# Designing a nanobody against a Streptomyces albus ester cyclase

The target is an ester cyclase from Streptomyces albus, or possibly one domain of it.

Target sequence: MNDRRFSDLDESVQDELTYNDKVLTRQEYADMIAADIKAVPDLRFDAHLLLTDDDIVACRLWFDCTPTGTLFGQTPTGRRISFGEHVFYRFRAGRIAQVWSLIDRDAVATQLTG

Starting nanobody: QVQLQESGGGLVQAGGSLRLSCAASGNIASNFLMGWYRQAPGKEREFVAAIFVALYIDYADSVKGRFTISRDNAKNTVYLQMNSLKPEDTAVYYCASGNGRYWGQGTQVTVSS

Computed backbone of the complex, before any changes:
């Protein structure tokens, strides 16, 4: 299980950030991530591609899990699923200031309903 | 370009603890994904733990509950706290950054029974 370390978010995320062009507080971002992680206690992740340029990270993350709670609006079915996320992070003063995230929600829905 | 320096290895009795450190050069973006791997004599290098900026942490099944990875962004340093050590944990431990693009020289951990 990928464990969240919320005490580290003060050192990793700005007080306010943009997430897909919406302003979130650090706490709102943490709550969103925590809810997702709680739904998938066996989550494994891998970075299939990771590129950096100055203060930007661009990556393709690959996730593997068996959801036990609602994930991206989908009810758990007991099925093991895999899906990708394409995500860009921009840093300011060593902390995340912007996130552009695109998760393959169709793959999640298809695999959960079979 | 990233350079990695491991420290904290040594000899310890079974059931004991060690804390490994990996100091990294470069910036937070270059070191966004950092991890620990290990290689015992005659075996292939294997995954131990990874940390993705402190948002996601992953462990090999063999170390879950015993090892904890953490990160200090101000020092650009990643740590591996190893508790309840077993002889099977004996290996050279390597720090990696950039999805395996950069590697340290390794630090020896020896667990005696």
């Amino acid at each position: 299980m990928n464990d969240r370390r919320f005490s580290d978010l003060d050192e990793s995320v700005q007080d306010e950030l943009t997430y897909n062009d919406k302003v979130l507080t650090r706490q709102e971002y943490a709550d969103m991530i925590a809810a997702d992680i709680k739904a998938v206690p066996d989550l494994r992740f891998d970075a299939h591609l990771l590129l950096t340029d100055d203060d930007i990270v661009a990556c393709r993350l690959w996730f593997d899990c068996t959801p036990t709670g609602t994930l991206f609006g989908q009810t758990p079915t007991g099925r093991r699923i895999s899906f990708g996320e394409h995500v860009f992070y921009r840093f300011r003063a060593g902390r995340i200031a912007q996130v552009w995230s695109l998760i393959d929600r169709d793959a999640v829905a298809t695999q959960l309903t079979g | 370009q990233v350079q990695l320096q491991e420290s904290g290895g040594g000899l310890v009795q079974a059931g004991g603890s060690l804390r490994l450190s990996c100091a990294a050069s470069g910036n937070i973006a270059s070191n966004f994904l950092m991890g620990w791997y290990r290689q015992a004599p005659g075996k292939e290098r294997e995954f131990v733990a990874a940390i993705f900026v402190a948002l996601y942490i992953d462990y090999a099944d063999s170390v879950k509950g015993r090892f904890t990875i953490s990160r200090d962004n101000a020092k650009n340093t990643v740590y591996l706290q190893m508790n309840s050590l077993k002889p099977e944990d004996t290996a050279v431990y390597y720090c990696a950054s950039g999805n395996g693009r950069y590697w340290g020289q390794g630090t020896q951990v020896t667990v005696s029974s």

The site is a largely hydrophobic strand surface, including target F45, L50, V57, L61, F63, Y89 and F91, flanked by helices and loops. The starting nanobody covers it mainly with CDR1 and CDR2. Numbering runs sequentially along each chain, without an antibody scheme.

All structures and binding outcomes here are computed predictions, not measurements. Each design is built on and compared with the reference, the best design so far, and all mutations are in the binder.

## L33P

What does proline do at this CDR1 position?

It is predicted to be severely damaging. Binder L33 rests against target L50, whereas the mutant cannot be placed reliably on the target. Proline removes both leucine's reach and a backbone NH, so it may disturb packing and local folding together.

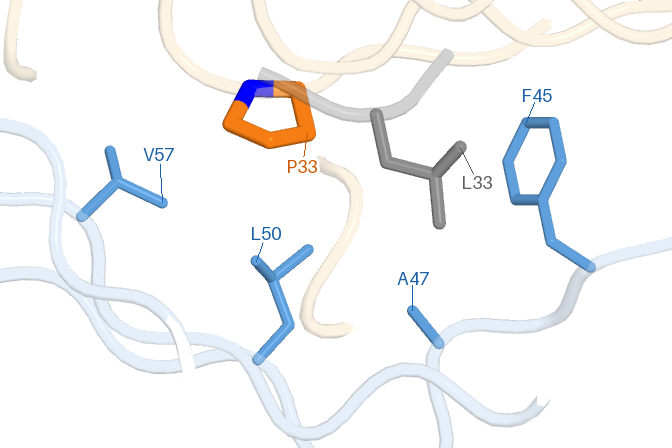
L33P is shown near target F45, A47, L50 and V57, with the old side chain gray, the new one orange and target residues blue. Dashes in these pictures mark polar contacts in a single prediction; the text follows the consensus of the predictions, so the two can differ.

## F32Y/Y56T

How does an added hydroxyl in CDR1 combine with a smaller side chain in CDR2?

The design is far inferior by the score and has no dependable binding geometry. In the reference, binder F32 contacts target V57, Y89 and F91, while binder Y56 contacts target I37, F45 and F63. Burying a hydroxyl or removing a ring could each be costly, but the pair cannot separate them.

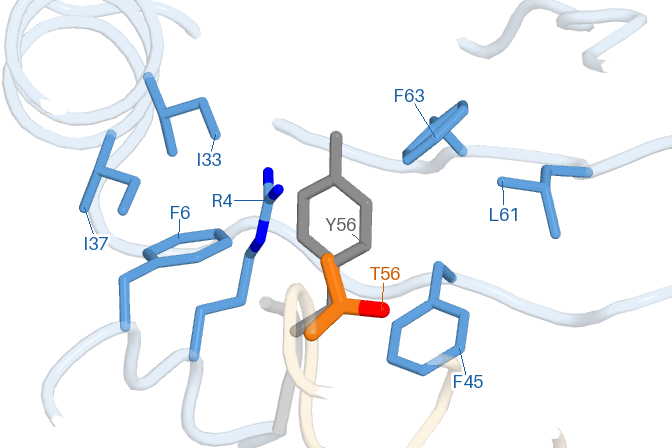
Y56T is shown with target residues including I37, F45 and F63.

## D58N

What follows from neutralizing this CDR2 aspartate?

The mutation is computed to be favorable and enters the reference. Binder position 58 trades a salt bridge with target R44 for a hydrogen bond to the backbone of target F45. It still packs against that residue, as binder L33 now does too. Unlike aspartate, asparagine can donate a side-chain hydrogen bond, which may suit this strand.

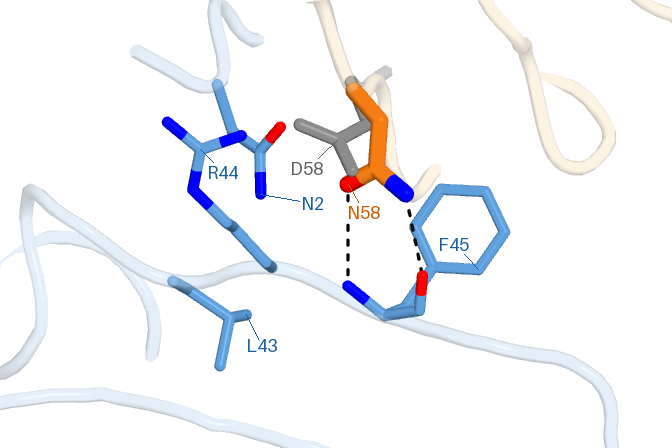
D58N is shown beside target L43, R44 and F45.

## S30K

Does a positive charge matter here in CDR1?

It is predicted to be tolerated, without gain, so the reference stays. Serine and lysine both only graze target T52, suggesting a peripheral position. Binder I57 picks up a contact with target R5, to no evident benefit.

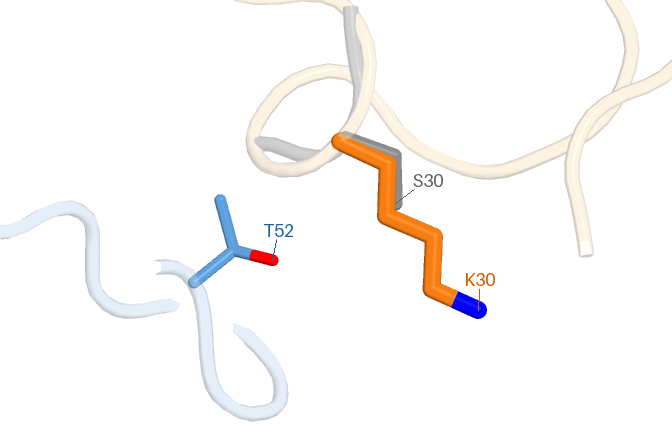
S30K is shown near target T52.

## A29I

How does a larger hydrophobic residue fare in CDR1?

The design is level by the score and is not kept. Isoleucine retains alanine's contacts with target D55 and F91 and adds T52 and V57. However, binder N27 loses its hydrogen bond to the backbone of target D54, perhaps cancelling the gain.

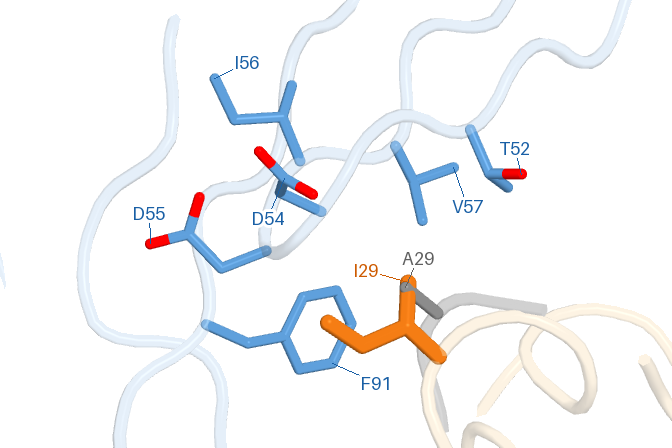
A29I is shown with target T52, D54, D55, V57 and F91.

## S30N

What about a neutral amide at CDR1 position 30?

The effect is computed to be neutral, and serine stays. Asparagine also just brushes target T52, consistent with a side chain that has little to interact with.

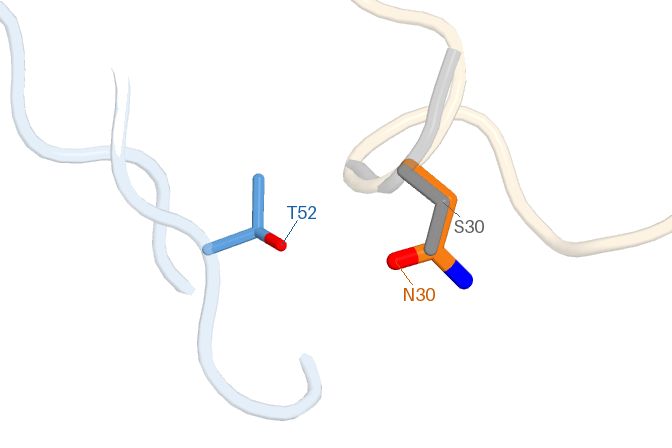
S30N is shown near target T52.

## I57S

What happens when this CDR2 residue becomes small and polar?

The mutation is computed to be unfavorable. Isoleucine lightly touches target N2, D3 and F45, and serine is similarly loose against M1, N2 and F45. Binder F32 even gains a contact with target C59, so the contacts do not explain the decline.

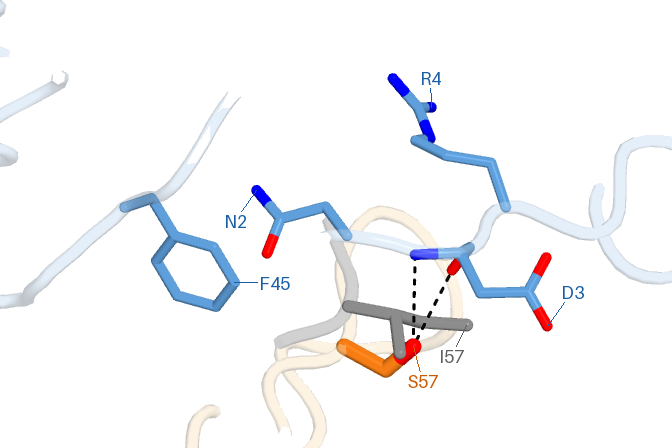
I57S is shown with target N2, D3, R4 and F45.

## Y56H/Y59G

How does CDR2 respond to replacing both tyrosines?

The pair is predicted to be severely damaging. Binder residue 56 leaves target I37, L43, F45 and F63, instead hydrogen bonding to target S7 and, backbone to backbone, R5. Binder residue 59 loses its backbone hydrogen bond to target R44 and merely skims N2.

Binder L33 and N58 also let go of target F45. New contacts from binder V53, A54 and L55 to target I96, L9 and R4, respectively, apparently cannot replace this hold on the strands.

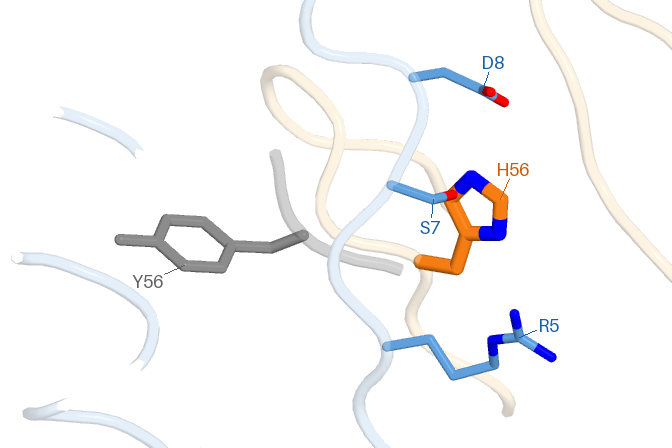
Y56H is shown near target R5, S7 and D8, with the old binder laid onto the new pose.

## A54P

What does proline do at this point in CDR2?

It is predicted to be tolerated, leaving the reference unchanged. Packing moves from target D8 to L9 and S12, and binder L55 reaches target Y29. The loop seems to accommodate the constraint without profiting from it.

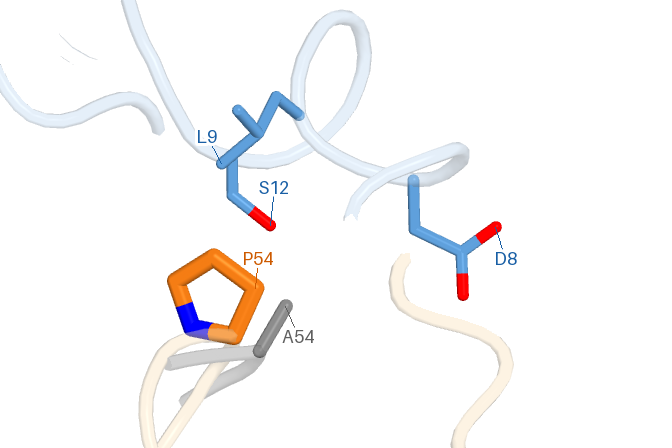
A54P is shown with target D8, L9 and S12.

## Y59R

How does arginine compare with this CDR2 tyrosine?

It is inferior by the score. A salt bridge to target D3 replaces the backbone hydrogen bond to target R44, and binder Y56 loses contact with target L43. The new charge pair may not repay the disturbed packing nearby.

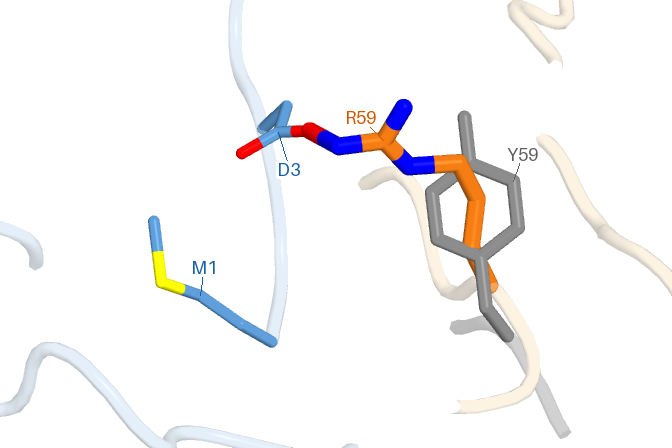
Y59R is shown near target M1 and D3.

## V53P

What if CDR2 takes a proline at position 53?

The result is computed to be unfavorable. Valine only grazes target S12, whereas proline's backbone hydrogen bonds to it, and the nanobody shifts. Binder L55 gains target D8 and L9, and binder Y56 gains target I33. Meanwhile, binder L33 loses target F45, and binder F52 loses target C59 and Y89. Giving up strand contacts for helix contacts appears a poor exchange.

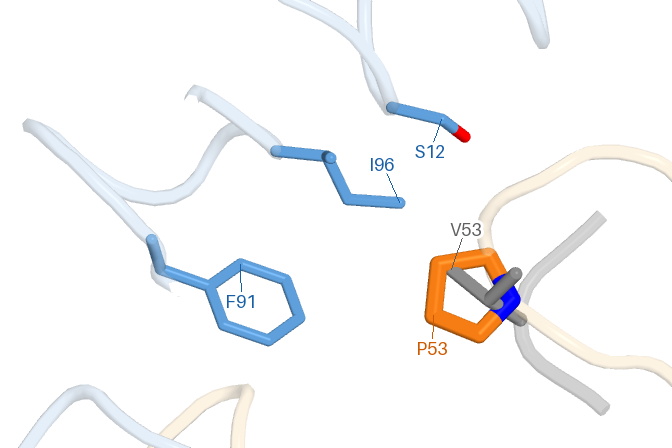
V53P is shown with target S12, F91 and I96.

## Y59F

Does this CDR2 tyrosine's hydroxyl matter?

Its removal is computed to be neutral, and tyrosine stays. Phenylalanine makes no lasting target contact, so the backbone hydrogen bond to target R44 seems dispensable. Losing that bond is therefore unlikely to explain Y59R by itself.

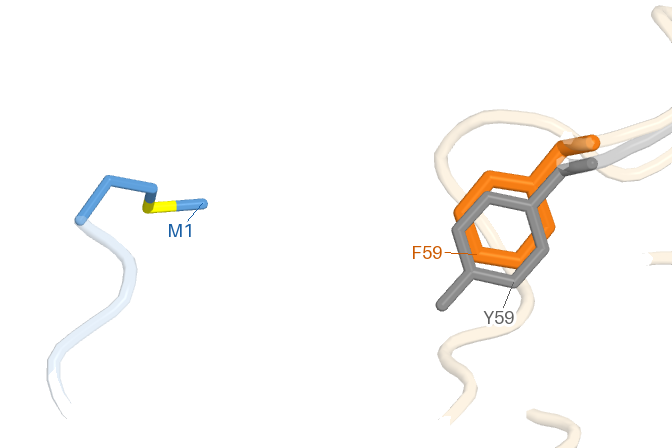
Y59F is shown near target M1.

## Y56H

How does histidine at CDR2 position 56 fare alone?

It is predicted to be damaging. Histidine keeps tyrosine's contacts with target F45 and F63 but loses I37 and L43. The smaller, more polar ring probably fills this hydrophobic patch less well.

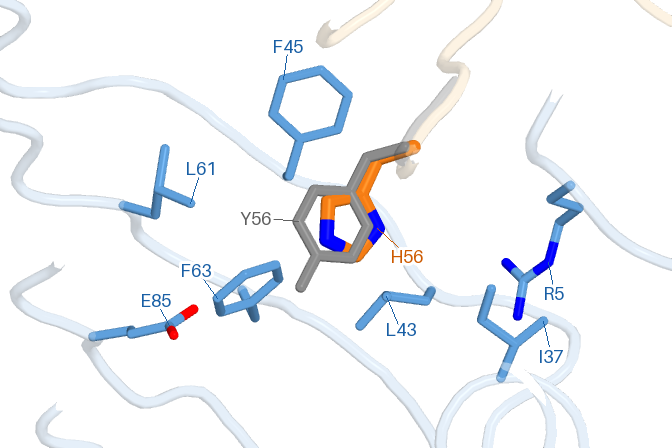
Y56H is shown with target residues including I37, L43, F45 and F63.

## F52L

What comes of exchanging this CDR2 ring for a branched side chain?

The design is superior by the score and becomes the reference, retaining D58N. Leucine keeps target F45 and L61 while giving up C59 and Y89. It may fit with less crowding, though the contacts alone do not explain the gain.

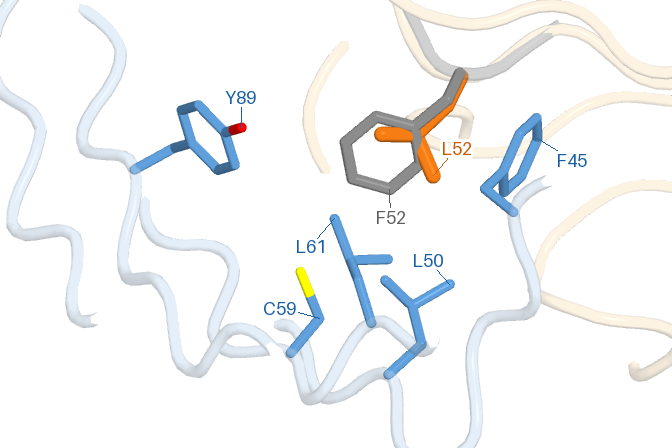
F52L is shown with target F45, C59, L61 and Y89.

## Y56W/Y59H

How do a larger ring at 56 and a smaller one at 59 combine in CDR2?

Together they are computed to be unfavorable. Tryptophan adds target I37 to the L43, F45 and F63 that tyrosine touches in this reference. Binder Y59 has no stable partner, and histidine only brushes target M1. Tryptophan may be too bulky, but neither mutation is isolated.

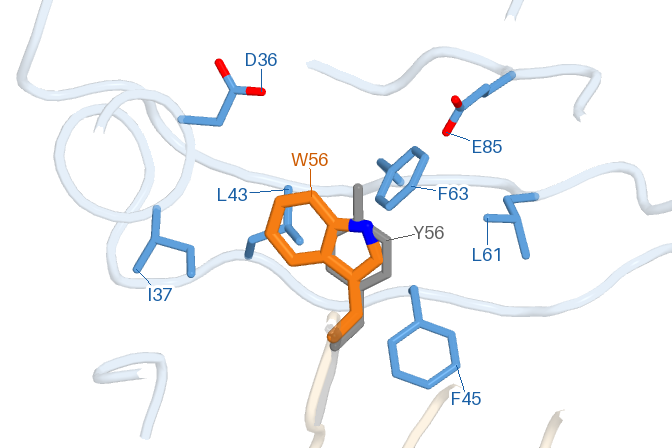
Y56W is shown with target residues including I37, L43, F45 and F63.

## V53G/A54L

What happens when side-chain bulk moves one position along CDR2?

The pair is predicted to be advantageous and joins the reference. Glycine gives up valine's faint contacts with target S12 and I96. Where alanine only grazes target D8 and S12, leucine nestles against D8, L9 and S12, and its backbone hydrogen bonds to target R5. Glycine may free the loop to seat leucine against the helix, but the credit belongs to the pair.

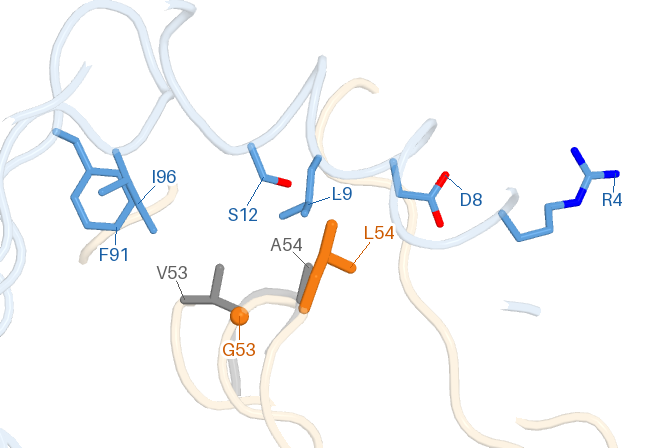
V53G/A54L is shown with target residues including D8, L9, S12 and I96.

## F52L/V53G/A54L/D58N

These mutations make up the best design overall, far superior to the start by the score and with a confidently predicted interface.

Final sequence: QVQLQESGGGLVQAGGSLRLSCAASGNIASNFLMGWYRQAPGKEREFVAAILGLLYINYADSVKGRFTISRDNAKNTVYLQMNSLKPEDTAVYYCASGNGRYWGQGTQVTVSS

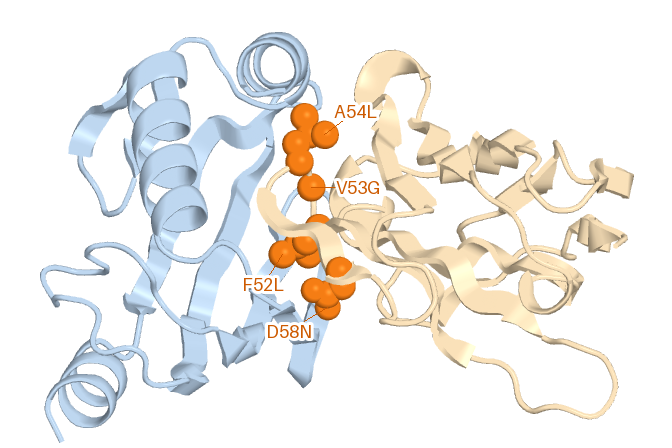
The whole final complex is shown with the target pale blue, the binder pale orange and the side chains that differ from the start as orange spheres.

## What this target wants from a binder

The predictions favor hydrophobic coverage of the strands. Binder I28, A29 and F32 gather around target F91, while binder L33, L52 and Y56 surround target F45. Leucine is preferred to phenylalanine at binder position 52, and tyrosine to histidine at 56. At 58, an amide that bonds to the target backbone is preferred to an acid. In the final model, target R44 finds another salt-bridge partner in binder framework residue D61.

Toward the helix bearing target D8, L9 and S12, the predictions favor binder G53 and L54 together. Binder positions 29 and 30 accept the substitutions tried, as 59 accepts phenylalanine.

The predictions disfavor proline at binder position 33 or 53, serine at 57 and arginine at 59, and every design replacing binder Y56 is inferior by the score. Added contacts tend not to pay when they cost the binder its packing around target F45.